The target was the protein component of bacterial ribonuclease P, from the Terrabacteria group. Its modelled binding site combined a largely hydrophobic face of β-sheet with neighbouring helices and loops rich in lysine and arginine.

Target sequence: MKKKFRVRRADEFQQIMRNKRFVATGSFVVYTKKKQEEHARVGISVPKKLGNAVVRNKTKRQVREMLRVIHVIEGNFDLIIIVRKKYFTQSYIQNQKDLEKLIKKVKIDSDV

Starting design, an 86-residue minibinder: QELTEDEIQEYVVLGMNQLVRIVEGLGELPSEDVLARRFAAIMKELEADVESEADRERMRRRAEEHKEDLPETMKLAVREARARRQ

Computed backbone of the complex, before any changes:
């Protein structure tokens, strides 16, 4: 995923929160913003209580890889993905399935 | 009839979004204990629409699993509310 597709600052996270509702399933909570931009922008948050910086950075890299496979860039919305504790008790494949299901729900809701 | 896992999840997500509105109105982040108690109260009101006690118990269990998500989720909501006032 190209760098310009990442939500990079807390200010940008707040903009996304203002326009969207939460959706949650499995190992993720997702906040969505209805605004359209050239490309979907994605932020990934791993709460500090879930691990040290090494664990959190590894988790962010795994989630970015999952997002690349899902082709989330094709969506017309920005996302903030919050990793849940359950992520660390499930396999990579199950976490990827949870994320795919979540992104599909977000797309369905946004087509209204 | 029995609710699906997706329907149970939708109730919990609705409760989380109702809590977001409360926290945004306050403009500050309540303690984790206050967040948990308010969330439980919201979920109790939502389960009134659910006929089956078994399904109501499933809702409570799912809501308990999401209790640990509240601090991070509501912190973002407070940041948004404060930014709107600037």
């Amino acid at each position: 995923m190209k760098k310009k597709f990442r939500v990079r600052r807390a200010d940008e996270f707040q903009q996304i929160m203002r326009n969207k509702r939460f959706v949650a399933t499995g190992s993720f909570v997702v906040y969505t913003k209805k605004k359209q931009e050239e490309h979907a922008r994605v932020g990934i948050s791993v709460p500090k209580k879930l691990g040290n910086a090494v664990v959190r950075n590894k988790t962010k890299r795994q989630v970015r890889e999952m997002l690349r496979v899902i082709h989330v860039i094709e969506g017309n919305f920005d996302l903030i993905i919050i990793v849940r504790k359950k992520y660390f008790t499930q396999s990579y494949i199950q976490n990827q399935k949870d994320l795919e299901k979540l992104i599909k729900k977000v797309k369905i809701d946004s087509d209204v | 009839q029995e609710l699906t896992e997706d329907e149970i999840q939708e109730y919990v997500v609705l409760g989380m979004n109702q809590l977001v509105r409360i926290v945004e109105g306050l403009g500050e982040l309540p303690s984790e204990d206050v967040l948990a108690r308010r969330f439980a109260a919201i979920m109790k009101e939502l389960e009134a629409d659910v006929e089956s006690e078994a399904d109501r118990e499933r809702m409570r269990r799912r809501a308990e699993e999401h209790k640990e998500d509240l601090p991070e989720t509501m912190k973002l909501a407070v940041r948004e509310a404060r930014a709107r006032r600037q």

In the starting model, binder helix 1 lay against target F22 and A24, while helix 3 reached target F22, I80, R84 and nearby residues. All structures and binding outcomes described here were computed predictions, not measurements. Each round made one replacement in the running best and ranked the variant against it.

## Round 1: D6E

D6E lengthened an acidic side chain in binder helix 1 that formed a salt bridge with target K101. In a word, the predicted effect was neutral. E6 had no stable target contact, while new packing appeared between binder D49 and target R9, and between binder T73 and target I82. Either the salt bridge contributed little or these contacts offset its loss. The starting design remained the running best.

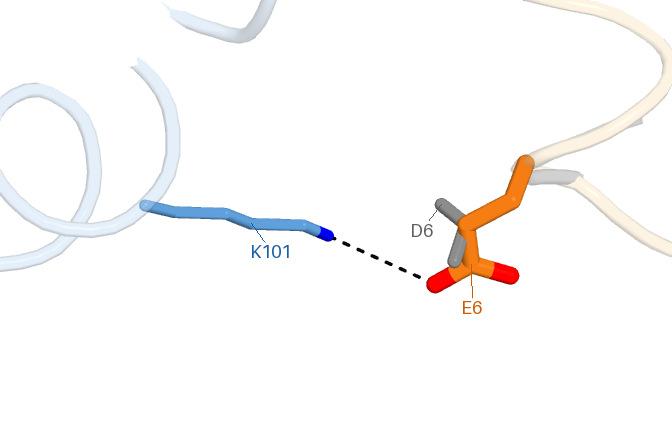
D6E near target K101, with the old binder laid onto the new pose, the old side chain in gray, the new one in orange and target residues in blue. Throughout, dashed lines are the polar contacts of just the one model drawn; the text follows the consensus of the predictions, so the two can differ.

## Round 2: L76R

L76R put a long, charged side chain in binder helix 3, where leucine had packed against target I80. The predicted verdict was strongly destabilizing for binding. The variant could not be placed reliably on the target and was dropped. A likely reason was the cost of burying a charge against a hydrophobic part of the sheet.

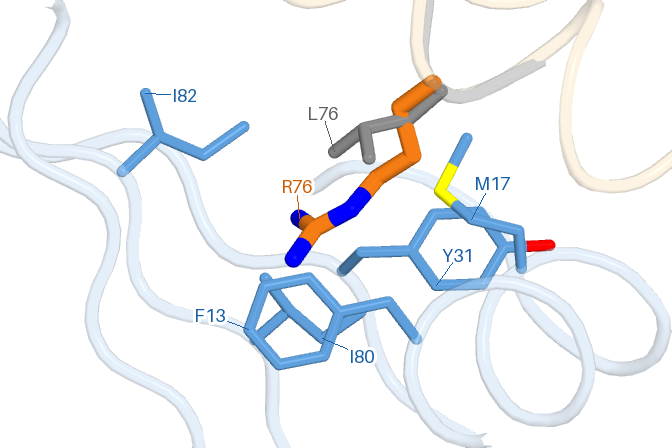
L76R laid onto the earlier design's pose, with target F13, M17, Y31, I80 and I82.

## Round 3: L76Q

L76Q exchanged the same leucine, next to target I80, for an uncharged polar residue. The computed binding call was a loss. No dependable bound arrangement emerged, and leucine stayed. The penalty was milder than with arginine, which suggested that this surface disfavored a polar amide, though less than a bulky charged group.

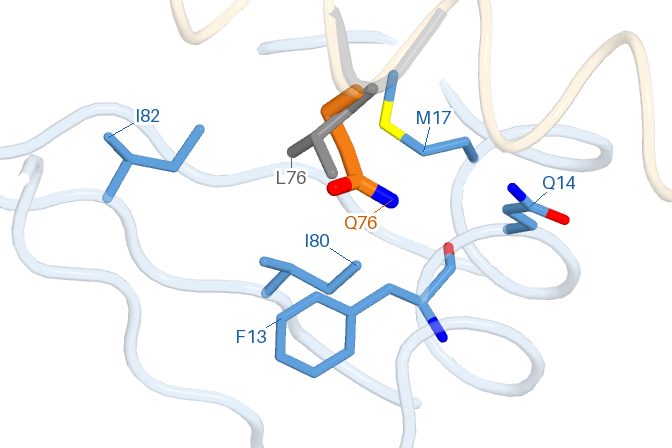
L76Q laid onto the earlier design's pose, with target F13, Q14, M17, I80 and I82.

## Round 4: Q9M

Q9M replaced a glutamine in binder helix 1 that hydrogen-bonded to the backbone of target A24. Put briefly, predicted binding was far worse. The model gave no trustworthy placement, and Q9 was retained. Methionine has a similar length but lacks the amide, so the hydrogen bond to the target strand may have been an important anchor.

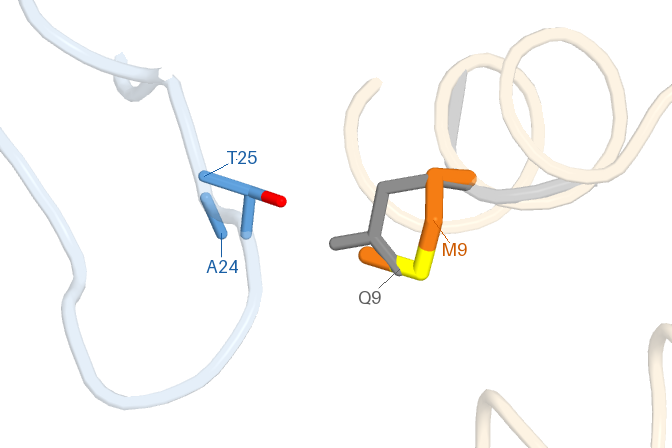
Q9M laid onto the earlier design's pose, with target A24 and T25.

## Round 5: R79Y

R79Y introduced an aromatic ring in binder helix 3, at an arginine with no consistent target contact. The replacement was predicted to destabilize binding. The variant's position on the target was uncertain, and it was not kept. The contacts did not explain this result.

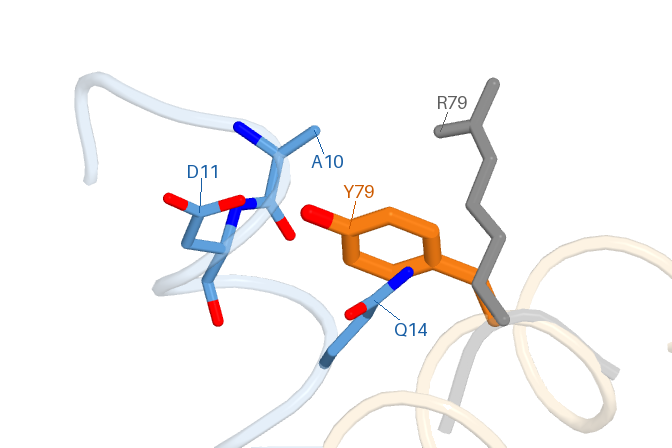
R79Y laid onto the earlier design's pose, with target A10, D11 and Q14.

## Round 6: L76V

L76V substituted a shorter, β-branched hydrophobic residue for the binder leucine that touched target I80. The modelled binding call was a large gain. V76 packed against target Y31, I80 and I82. Elsewhere, binder Y11 and L14 gained contact with target F5, and binder E24 with target R21. The smaller side chain probably let helix 3 fit the sheet more closely while keeping the contact nonpolar, which may also have helped helix 1 settle. This variant became the running best.

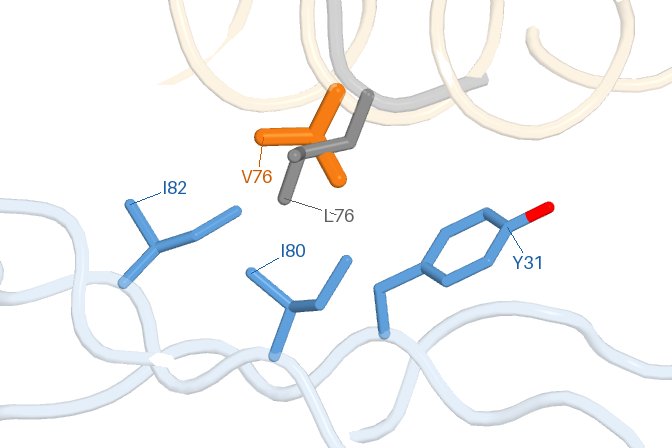
L76V with target Y31, I80 and I82, the old binder laid onto the new pose.

## Round 7: A48L

A48L enlarged an alanine in binder helix 2 that had no persistent contact with the target. The prediction, in a word, was worse. Leucine found no lasting partner either, so the contacts left the decline unexplained. A48 was retained.

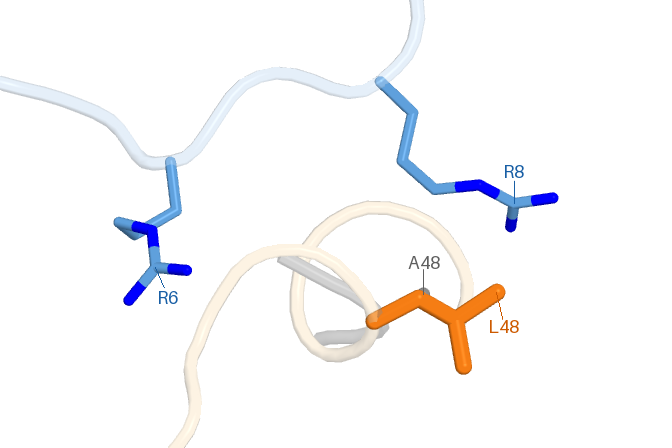
A48L with target R6 and R8.

## Round 8: E80Y

E80Y replaced a glutamate in binder helix 3 that lay against target Y31, K33 and I80 and formed a salt bridge with that lysine. The computed verdict was destabilizing for binding. Tyrosine touched the same residues but could not supply the salt bridge. Binder R84 lost its hydrogen bond to target Y31 and sat against the like-charged target K33. Binder L14 also lost contact with target F13, and binder M74 took over from A77 in touching target F22. The glutamate, which was kept, probably helped balance the neighbouring positive charges.

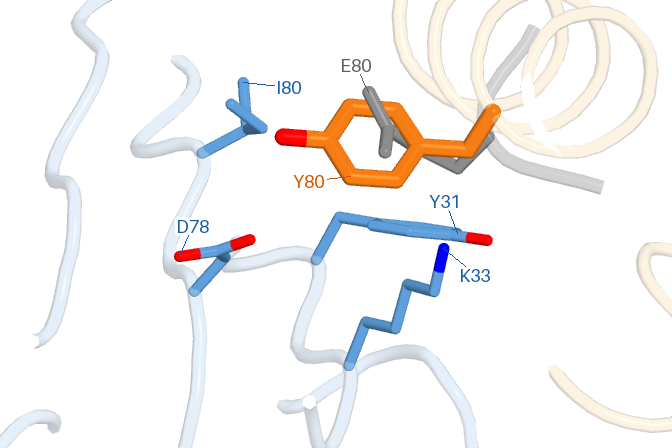
E80Y with target Y31, K33, D78 and I80.

## Round 9: E24Q

E24Q removed the charge from a residue in binder helix 1 that packed against target R21 and formed a salt bridge with it. The predicted binding call was a large loss. Q24 instead hydrogen-bonded to target Y31, and binder Y11 and L14 lost their contacts with target F5. Because the two side chains are nearly the same shape, the charge pair had probably helped hold helix 1 in position. E24 stayed.

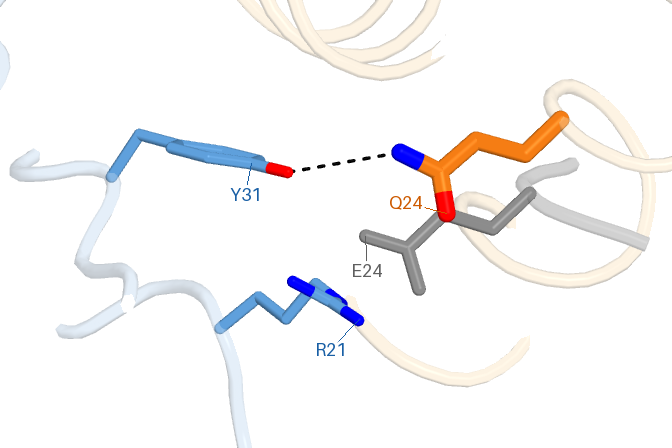
E24Q with target R21 and Y31.

## Round 10: L46Y

L46Y placed a larger aromatic residue in binder helix 2, where leucine rested on target F13. In short, modelled binding was far worse. Y46 only grazed target I16 and no longer packed against target F13, while binder Y11 and L14 again lost target F5. The ring may have been too bulky for the space that leucine filled. The variant was set aside.

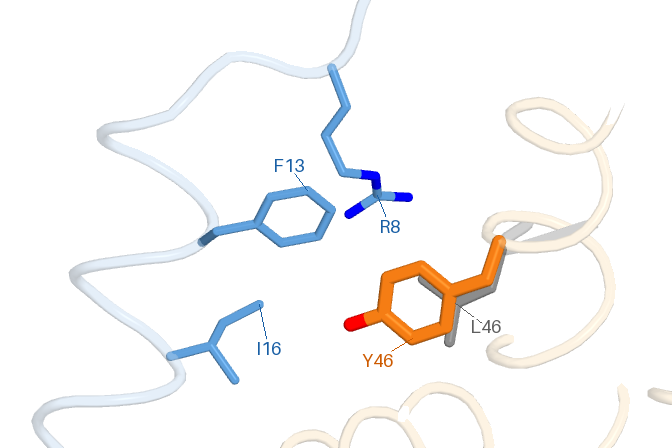
L46Y with target R8, F13 and I16.

## Round 11: H66Y

H66Y changed a histidine in binder helix 3 that lay against target R84. The predicted verdict was stabilizing for binding. Y66 kept that contact and also reached target A24 and V29. Its larger ring probably covered more of the nonpolar sheet while remaining alongside the arginine. The running best became H66Y/L76V.

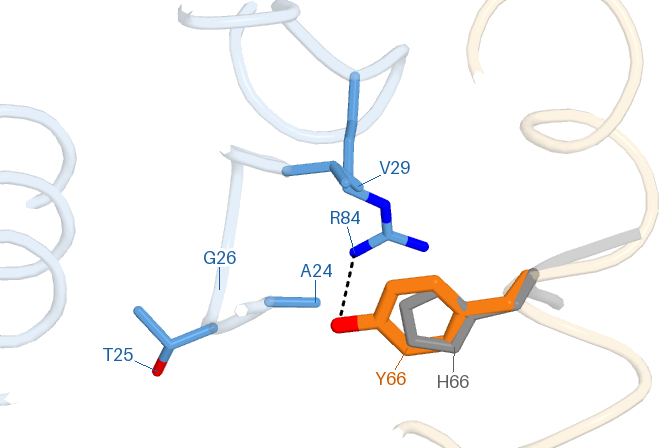
H66Y with target A24, T25, G26, V29 and R84.

## Round 12: T73V

T73V exchanged a hydroxyl for a methyl group in binder helix 3, at a position that by then touched target F22 and V29. The computed binding call was a gain. V73 kept both partners, and binder V76 added a contact with target F22. Since the shape hardly changed, the benefit plausibly came from removing a polar group from a hydrophobic patch. H66Y/T73V/L76V was carried forward.

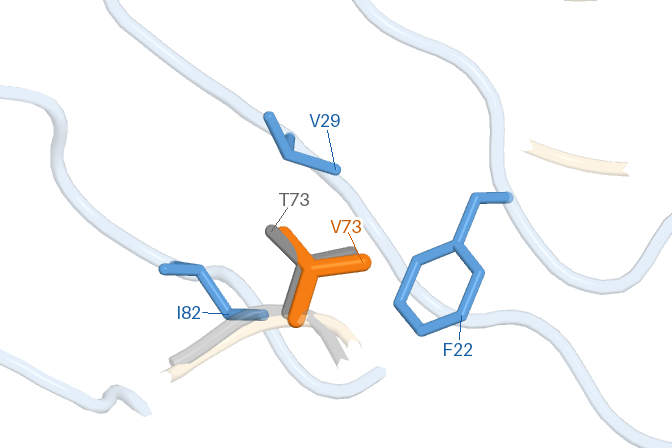
T73V with target F22, V29 and I82.

## Round 13: V73R

V73R put arginine in place of the binder valine that sat against target F22 and V29. Summed up, the prediction was far worse. No reliable complex was obtained, and valine was kept. As at binder position 76, a long, charged side chain probably could not be accommodated against the hydrophobic sheet.

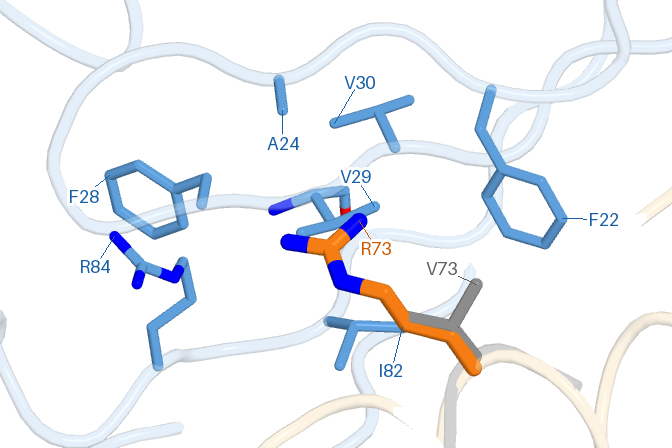
V73R laid onto the earlier design's pose, with target F22, A24, F28, V29, V30, I82 and R84.

## Round 14: V73A

V73A trimmed the same valine, in contact with target F22 and V29, to a methyl side chain. The modelled verdict was neutral for binding. A73 touched only target F22. Binder V76 lost its contact with that ring, but binder N17 and M74 gained packing against it, and binder Y66 formed a hydrogen bond to target R84. These shifts may have made up for the lost volume, and the result was consistent with a preference for a small nonpolar residue. The running best kept V73.

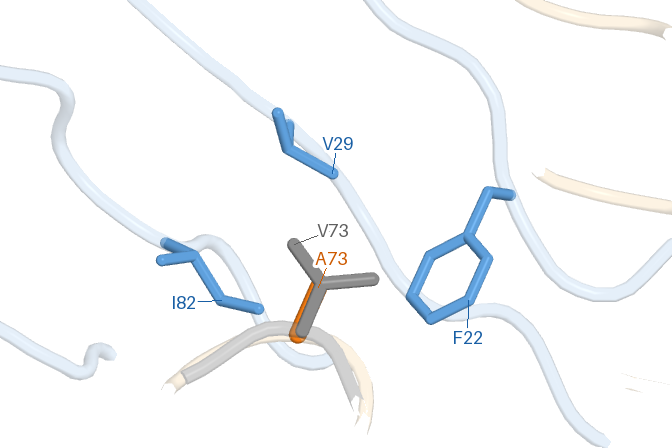
V73A with target F22, V29 and I82.

## Round 15: Y66S

Y66S replaced the binder ring spanning target A24, V29 and R84 with a small polar side chain. The binding call was a large predicted loss. S66 made only marginal contact with target R84. The salt bridge from binder D6 to target K101 disappeared, as did the hydrogen bonds from binder Q9 to target A24 and from the binder E65 backbone to target R84. Binder D49 gained packing and a salt bridge with target R9, and binder E80 packed against target K33, but these did not compensate. With tyrosine ranked above both histidine and serine, a large ring appeared to support this end of the interface. Y66 was retained.

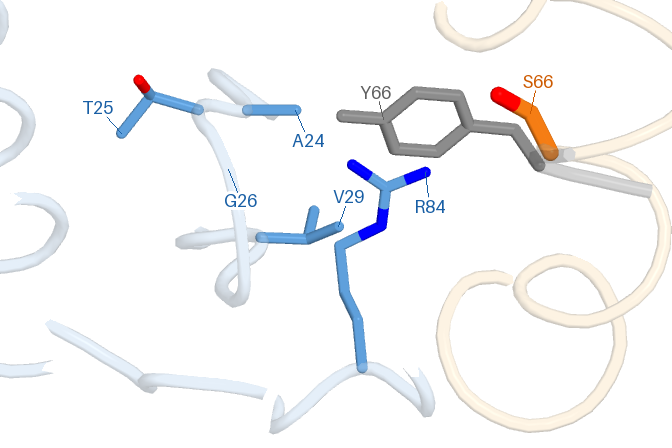
Y66S with target A24, T25, G26, V29 and R84.

## Round 16: V13I

V13I added one carbon to a valine in binder helix 1 that lightly brushed target M17, F22, V23 and A24. In a word, the computed outcome was neutral. I13 packed against target M17, apparently too small a change to affect the ranking. The running best kept V13.

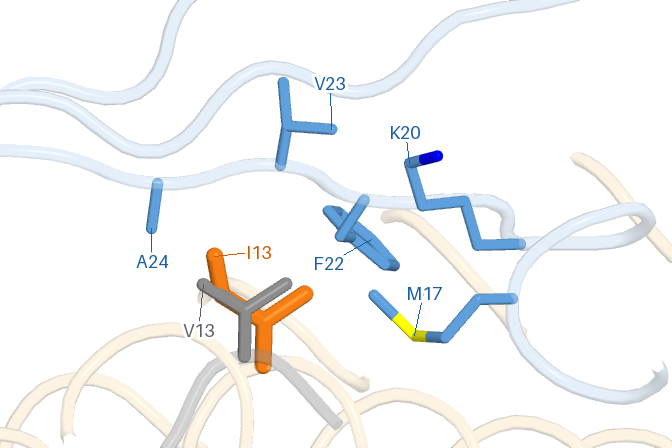
V13I with target M17, K20, F22, V23 and A24.

## Final design

The best design overall was H66Y/T73V/L76V, with all three replacements in helix 3. It ranked far above the starting design in predicted binding, and its interface was modelled with confidence.

Final sequence: QELTEDEIQEYVVLGMNQLVRIVEGLGELPSEDVLARRFAAIMKELEADVESEADRERMRRRAEEYKEDLPEVMKVAVREARARRQ

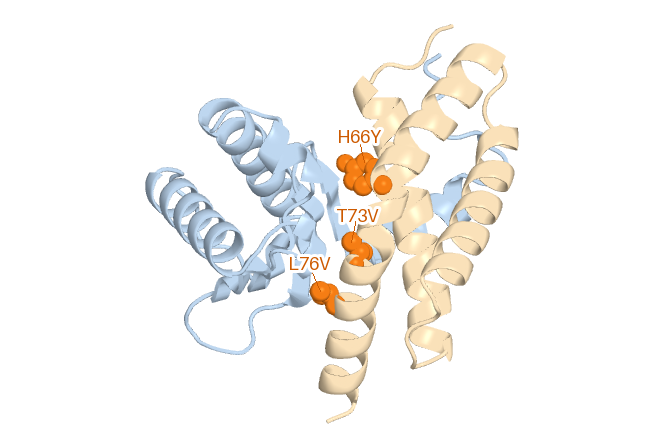
The whole final complex, with the target in pale blue, the binder in pale orange and the side chains that differ from the start as orange spheres.

## What the predictions favored

The predictions favored a binder whose helix 3 presented compact nonpolar side chains to the target's sheet. Valine ranked best at binder position 76, against target F22, Y31, I80 and I82. Valine or alanine suited binder position 73, beside target F22. Binder position 66 called for a larger residue, with tyrosine spanning target A24, V29 and R84.

Around this core, the models favored binder Q9 for its hydrogen bond to the target A24 backbone, binder E24 and E80 as acidic partners for target R21 and K33, and binder L46 against target F13. Binder positions 6 and 13 tolerated the conservative replacements tried.

The predictions disfavored arginine at binder position 73 or 76, glutamine at 76, serine at 66 and tyrosine at 46, as well as replacements that removed the amide at 9 or the charge at 24 or 80. Leucine at binder position 48 and tyrosine at 79 also lowered predicted binding, so a position without a stable target contact was not necessarily free to vary.